Designing a nanobody against a KfrA DNA-binding domain

The target is a protein from Pseudomonadota that contains a KfrA N-terminal DNA-binding domain, and the sequence used here may be just one domain of it.

Target sequence: MDPPKDAVKKAIAQGQALIKSGKSKSEASQAMYALLKDEPREVTVAAFVTGASLTEKGALTYWYNCKRRAEKQVSPK

The binder is a nanobody, numbered sequentially along its chain rather than by an antibody scheme.

Starting sequence: QVQLQQSGGGLVQAGGSLRLSCAASGRNFYLYPVGWFRQAPGKEREFVGGITGLISETTYADSVRGRFTISRDDAKATVYLQMNSLKPEDTAVYYCATTNNYQPIRPGTKPDIWGQGTQVTVSS

The site combines the target's N-terminal loop, helical surfaces around I12 and A46, and the stretch around T55 and E56. Every structure and outcome here is computed, and none is measured.

At the start, the binder's CDR1 residues F29, Y30 and L31 lie against target M1, P4 and the E42–V43 pair, respectively, while binder N28 hydrogen-bonds to E42. In CDR2, L54 and I55 cover the surface around target I12. In CDR3, Y102 and Q103 reach target E56 and T55. Each step modifies the best design so far, called the reference, and is compared with it.

The first substitution modeled is L31D, and it appears to impair binding. In the reference, this CDR1 leucine rests against target E42 and V43. With aspartate, the complex cannot be modeled reliably. A plausible reading is that a greasy contact is lost and a negative charge arrives beside a glutamate. Leucine stays.

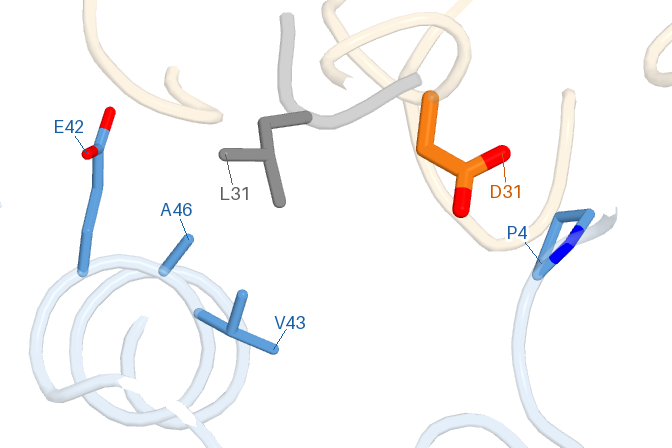
L31D near target P4, E42, V43 and A46, with the old side chain in gray, the new one in orange and target residues in blue. Throughout, dashed lines are the polar contacts of just the one model drawn; a bond that most other predictions lack is treated as absent in the text.

For L31H, the prediction is looser binding than the reference. Again no dependable arrangement emerges to replace the leucine's contacts with target E42 and V43. Histidine is not acidic, so repulsion cannot explain both results. More likely the spot prefers a nonpolar side chain of leucine's shape, and we keep it.

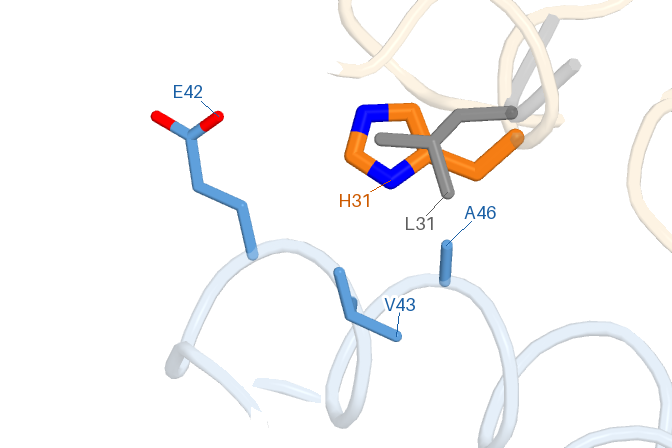
L31H beside target E42, V43 and A46.

If we introduce S56G, we see steady predicted binding. Neither serine nor glycine at this CDR2 position makes lasting contact with the target, which probably explains the indifference. Binder Y30 picks up a contact with target M1, to no evident benefit. The reference is unchanged.

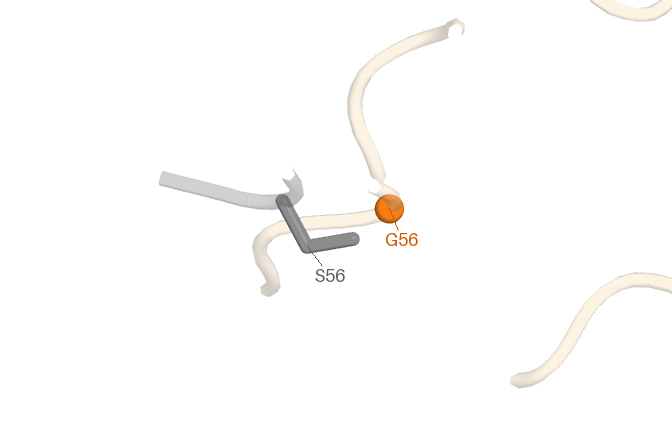
S56G, with no target residue near enough to be drawn.

After R27L and I55F together, the binder is predicted to bind about as before. In CDR1, R27 only grazes target M1, and leucine makes no stable contact. In CDR2, the larger phenylalanine keeps target I12 but trades T50 for K9, and the binder shifts. Its framework D74 gains a salt bridge to target K5, while its L54 loses target A46 and A47 and its Y102 loses a backbone hydrogen bond to target E56. Gains and losses may cancel, and neither substitution is kept.

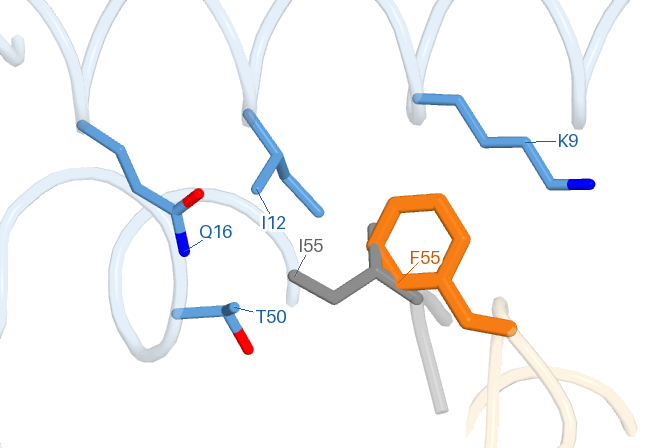
I55F among target K9, I12, Q16 and T50.

Next we model Y102D, which appears to weaken binding. The CDR3 tyrosine lies across target V45, A46 and E56, with a backbone hydrogen bond to the last. Aspartate leaves the binder's placement uncertain. Presumably a carboxylate suits neither the nonpolar patch nor the neighboring glutamate, so it is discarded.

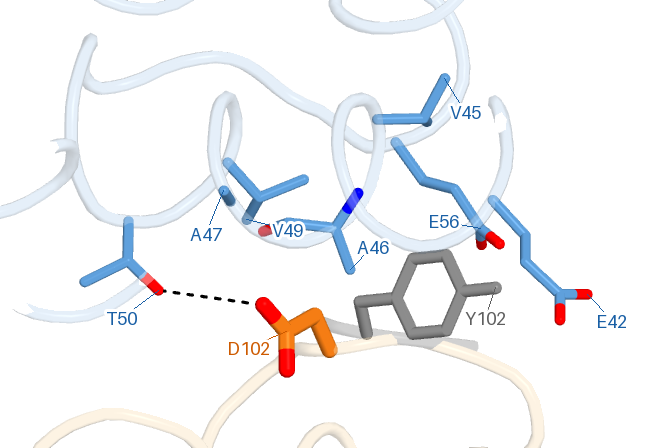
Y102D near target E42, V45, A46, V49 and E56.

With L54I, the binder is predicted to be tighter than the reference. The CDR2 leucine touches target V8, I12, A46 and A47, and isoleucine keeps all but A47. Binder Y102 also loses its backbone hydrogen bond to target E56. These contacts do not explain the gain, though branching nearer the backbone may fit this hydrophobic surface better. This design becomes the reference.

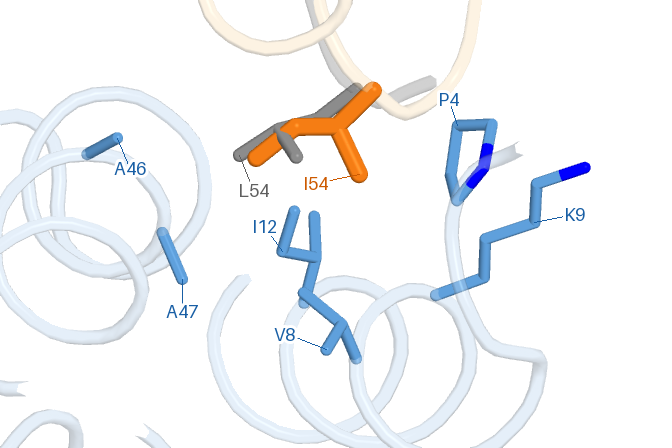
L54I against target V8, I12, A46 and A47.

If we introduce Y102I and Q103D, the model gives looser binding. In the reference, Y102 covers target A46, V49 and E56, while Q103 only brushes target V49, L54, T55 and E56. The variant has no trustworthy docked structure. An acid near target E56 is again a suspect, but we cannot separate the two substitutions. Both are dropped.

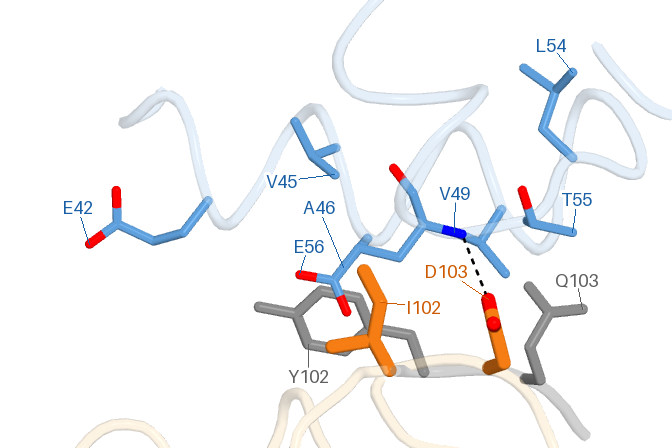
Y102I and Q103D near target A46, V49, T55 and E56.

After N101R, predicted binding stays about the same. Asparagine and arginine at this CDR3 position both rest against target E56. We might expect a salt bridge, but none appears: opposite charges also need suitable geometry. The reference keeps asparagine.

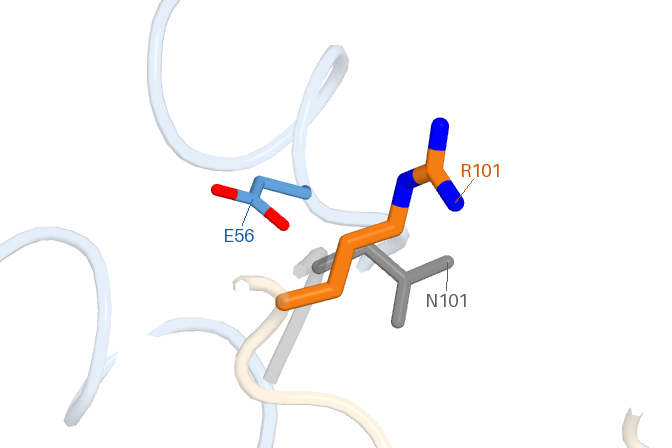
N101R beside target E56.

The pair modeled next is I54L and R106L, and it appears to impair binding. The restored CDR2 leucine regains target A47 alongside V8, I12 and A46, while CDR3 position 106 has no persistent target contact with either side chain. The result agrees with the earlier preference for isoleucine, although R106L could contribute indirectly. Neither is carried forward.

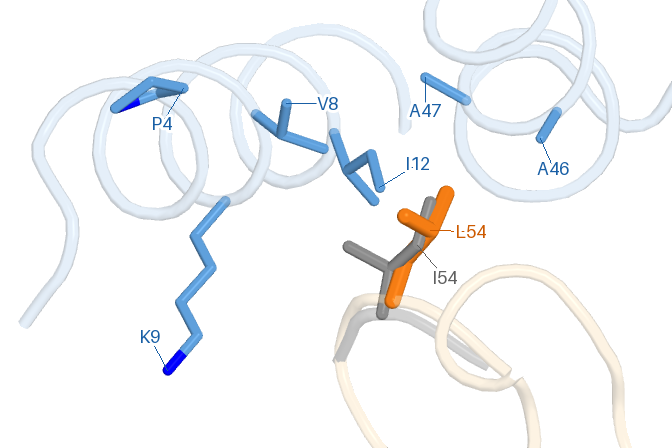
I54L against target V8, I12, A46 and A47.

For Y30L, the computed outcome is weaker binding. The CDR1 tyrosine lies against target P4, whereas leucine finds no steady partner. Aromatic rings often stack well on proline, and that is probably what is lost. Binder Y102 recovers its backbone hydrogen bond to target E56, but this does not rescue the variant. Tyrosine stays.

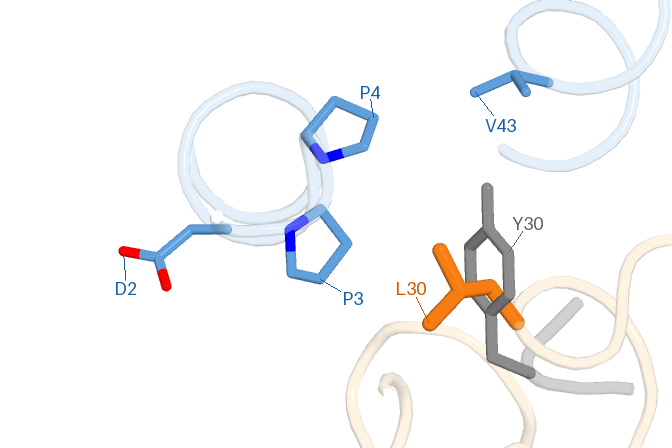
Y30L near target D2, P3, P4 and V43.

If we introduce Q103L, predicted binding holds steady. The CDR3 glutamine's glancing contacts with target V49, L54, T55 and E56 give way to firmer packing on V49 alone. The exchange seems roughly even, and the reference retains glutamine.

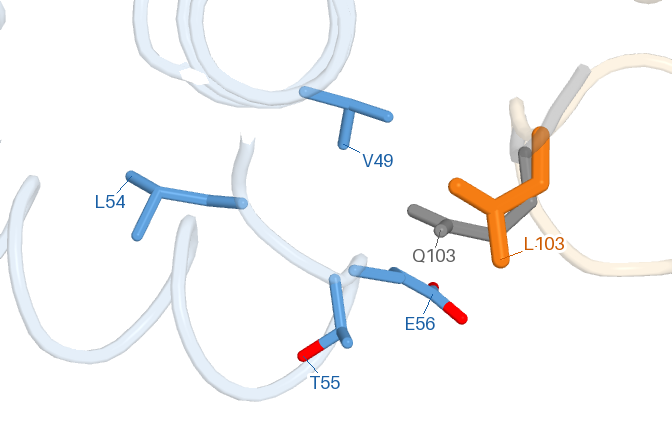
Q103L near target V49, L54, T55 and E56.

After Y30S and L31F, the binder is predicted to bind far more loosely. The reference has Y30 on target P4 and L31 on target E42, V43 and A46, but the variant cannot be placed with confidence. Serine removes the ring that meets the proline, and phenylalanine may be too bulky for the leucine's place. Either or both could be responsible, and neither is kept.

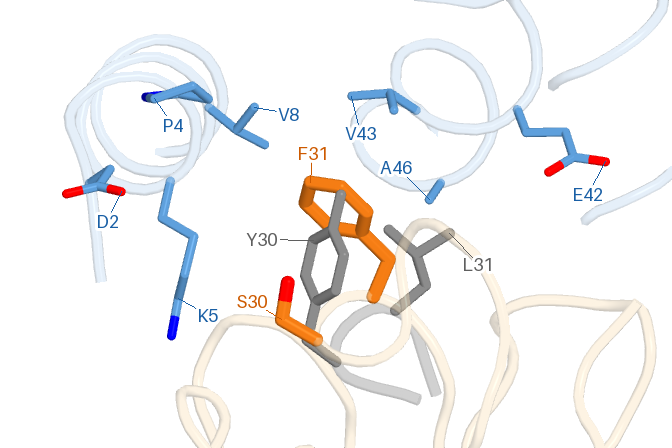
Y30S and L31F near target P4, E42, V43 and A46.

Now we model G26I with N28R, both in CDR1, and the pair appears to enhance binding. G26 just reaches target M1, and isoleucine has no lasting contact. At position 28, the hydrogen bond to target E42 becomes a salt bridge, and the long arginine also lies along target P40 and V43. Binder Y30 gains target D2. The contacts point toward arginine, but neither substitution is tested alone. Both enter the reference.

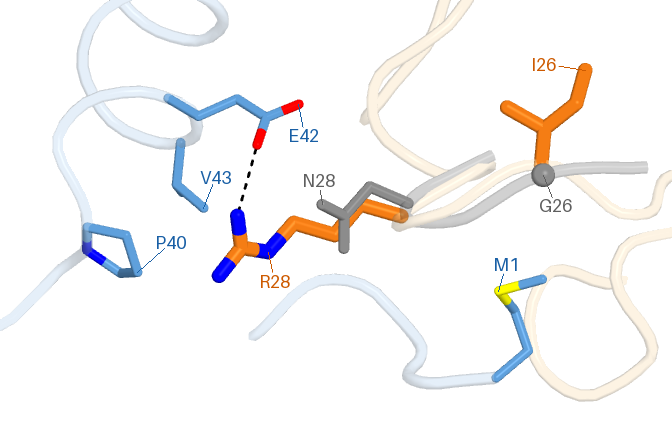
G26I and N28R near target M1, P40, E42 and V43.

With Y102P, the prediction is tighter binding than the reference. Tyrosine now touches target V45, A46, V49 and E56. Proline keeps all but V45, and neighboring binder Q103 settles onto target V49. Proline is nonpolar and restricts the backbone, so it may hold CDR3 in a shape that suits this patch. It is carried forward.

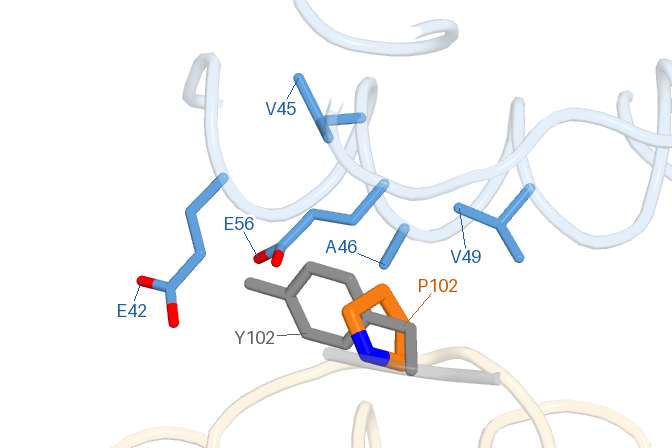
Y102P near target V45, A46, V49 and E56.

If we introduce Y30H and P102F, we see much looser predicted binding. Histidine only skims target P4, where tyrosine sits firmly. Phenylalanine adds target E42 and V45 to proline's contacts and makes a backbone hydrogen bond to E56. Elsewhere, the binder's framework D74 and A77 lose target P4 and M1, and its Q103 loses target V49. The blame cannot be divided, but extra contacts at one position clearly need not improve the whole. The reference stands.

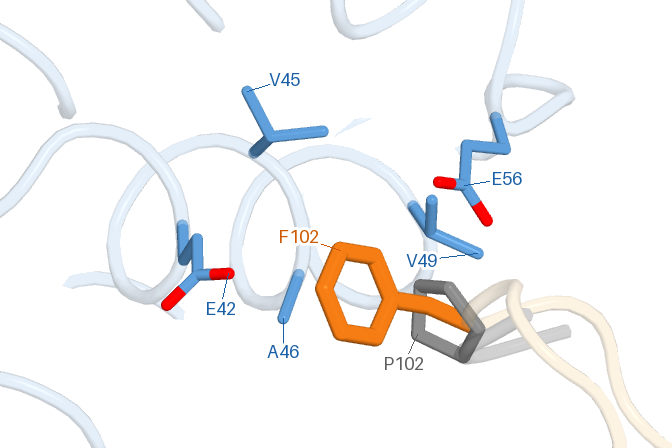
P102F among target E42, V45, A46, V49 and E56.

After Q103K, the binder is expected to bind far more weakly. In this reference, the glutamine packs against target V49 and T55 and hydrogen-bonds to the backbone of target E56. Lysine keeps only a faint touch on V49, and binder A77 loses target M1. Leucine was tolerated here when glutamine was loosely engaged, so the cost may reflect glutamine's closer fit now, or a charge poorly suited to V49. Glutamine stays.

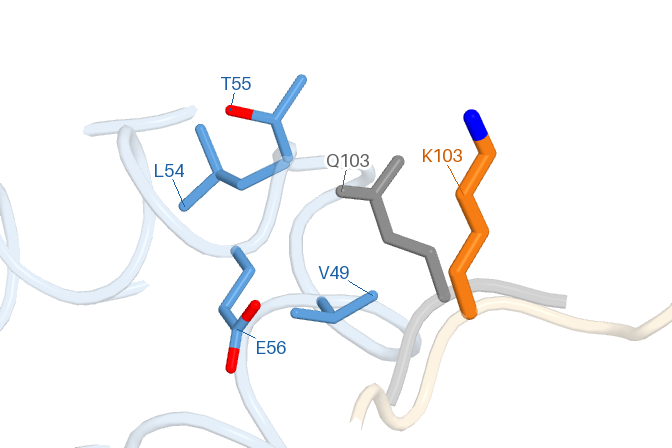
Q103K near target V49, L54, T55 and E56.

What we model next is F29V with I55T, and it appears to impair binding severely. Binder F29 in CDR1 covers target M1, and binder I55 in CDR2 covers target I12 and T50. Neither smaller replacement maintains contact. Binder I54 gains target A47, but binder A77 loses target M1, and Q103 loses target T55 and its hydrogen bond to the E56 backbone. Shrinking two hydrophobic side chains probably loosens the wider interface, though their shares are unknown. Neither is kept.

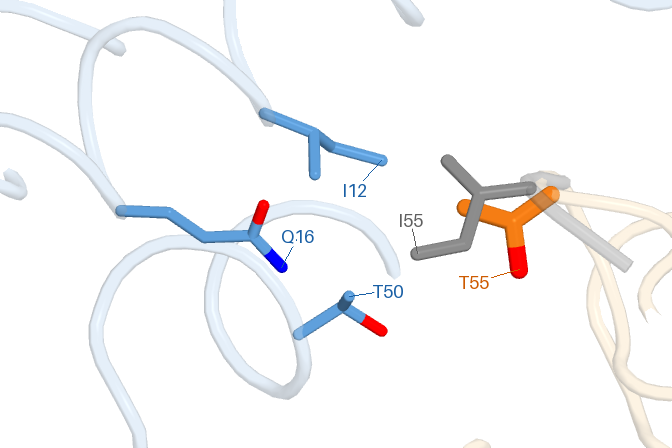
I55T near target I12, Q16 and T50.

The best design overall carries G26I, N28R, L54I and Y102P. It is predicted to bind far better than the start, and its interface is modeled with confidence.

Final sequence: QVQLQQSGGGLVQAGGSLRLSCAASIRRFYLYPVGWFRQAPGKEREFVGGITGIISETTYADSVRGRFTISRDDAKATVYLQMNSLKPEDTAVYYCATTNNPQPIRPGTKPDIWGQGTQVTVSS

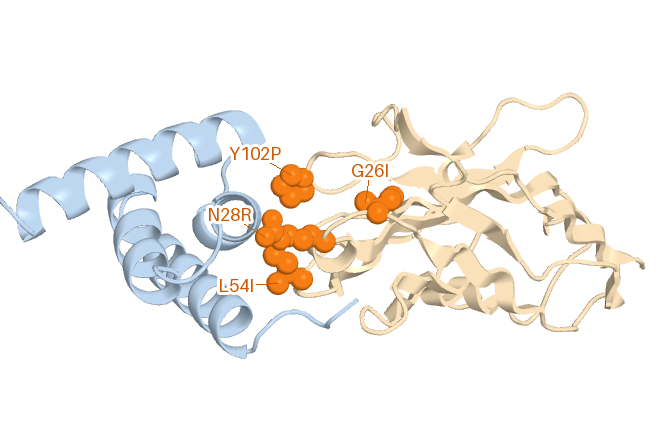
The whole final complex, with the target in pale blue, the binder in pale orange and side chains that differ from the start as orange spheres.

For this target, the predictions favor closely fitted nonpolar side chains with polar partners around target E42. In CDR1, they favor tyrosine at 30 against target P4 and leucine at 31 against target E42, V43 and A46. Arginine at 28, tested only alongside I26, forms a salt bridge with target E42, which in the final model also pairs with binder R27 and accepts a hydrogen bond from binder Y32.

In CDR2, they favor isoleucine over leucine at 54, against target P4, V8, I12 and A46. Large hydrophobic residues at binder 55 and 29, covering target I12 and M1, also seem useful, though that evidence comes from paired substitutions. In CDR3, they favor proline at 102 on target A46, V49 and E56, followed by a glutamine that reaches the E56 backbone.

The predictions argue against aspartate at binder 31 or 102, histidine at 31, leucine at 30, lysine at 103, and shrinking 29 and 55 together. Adding positive charge near target E56 brings no predicted gain, and the comparisons repeatedly suggest that fit matters more than the number of contacts.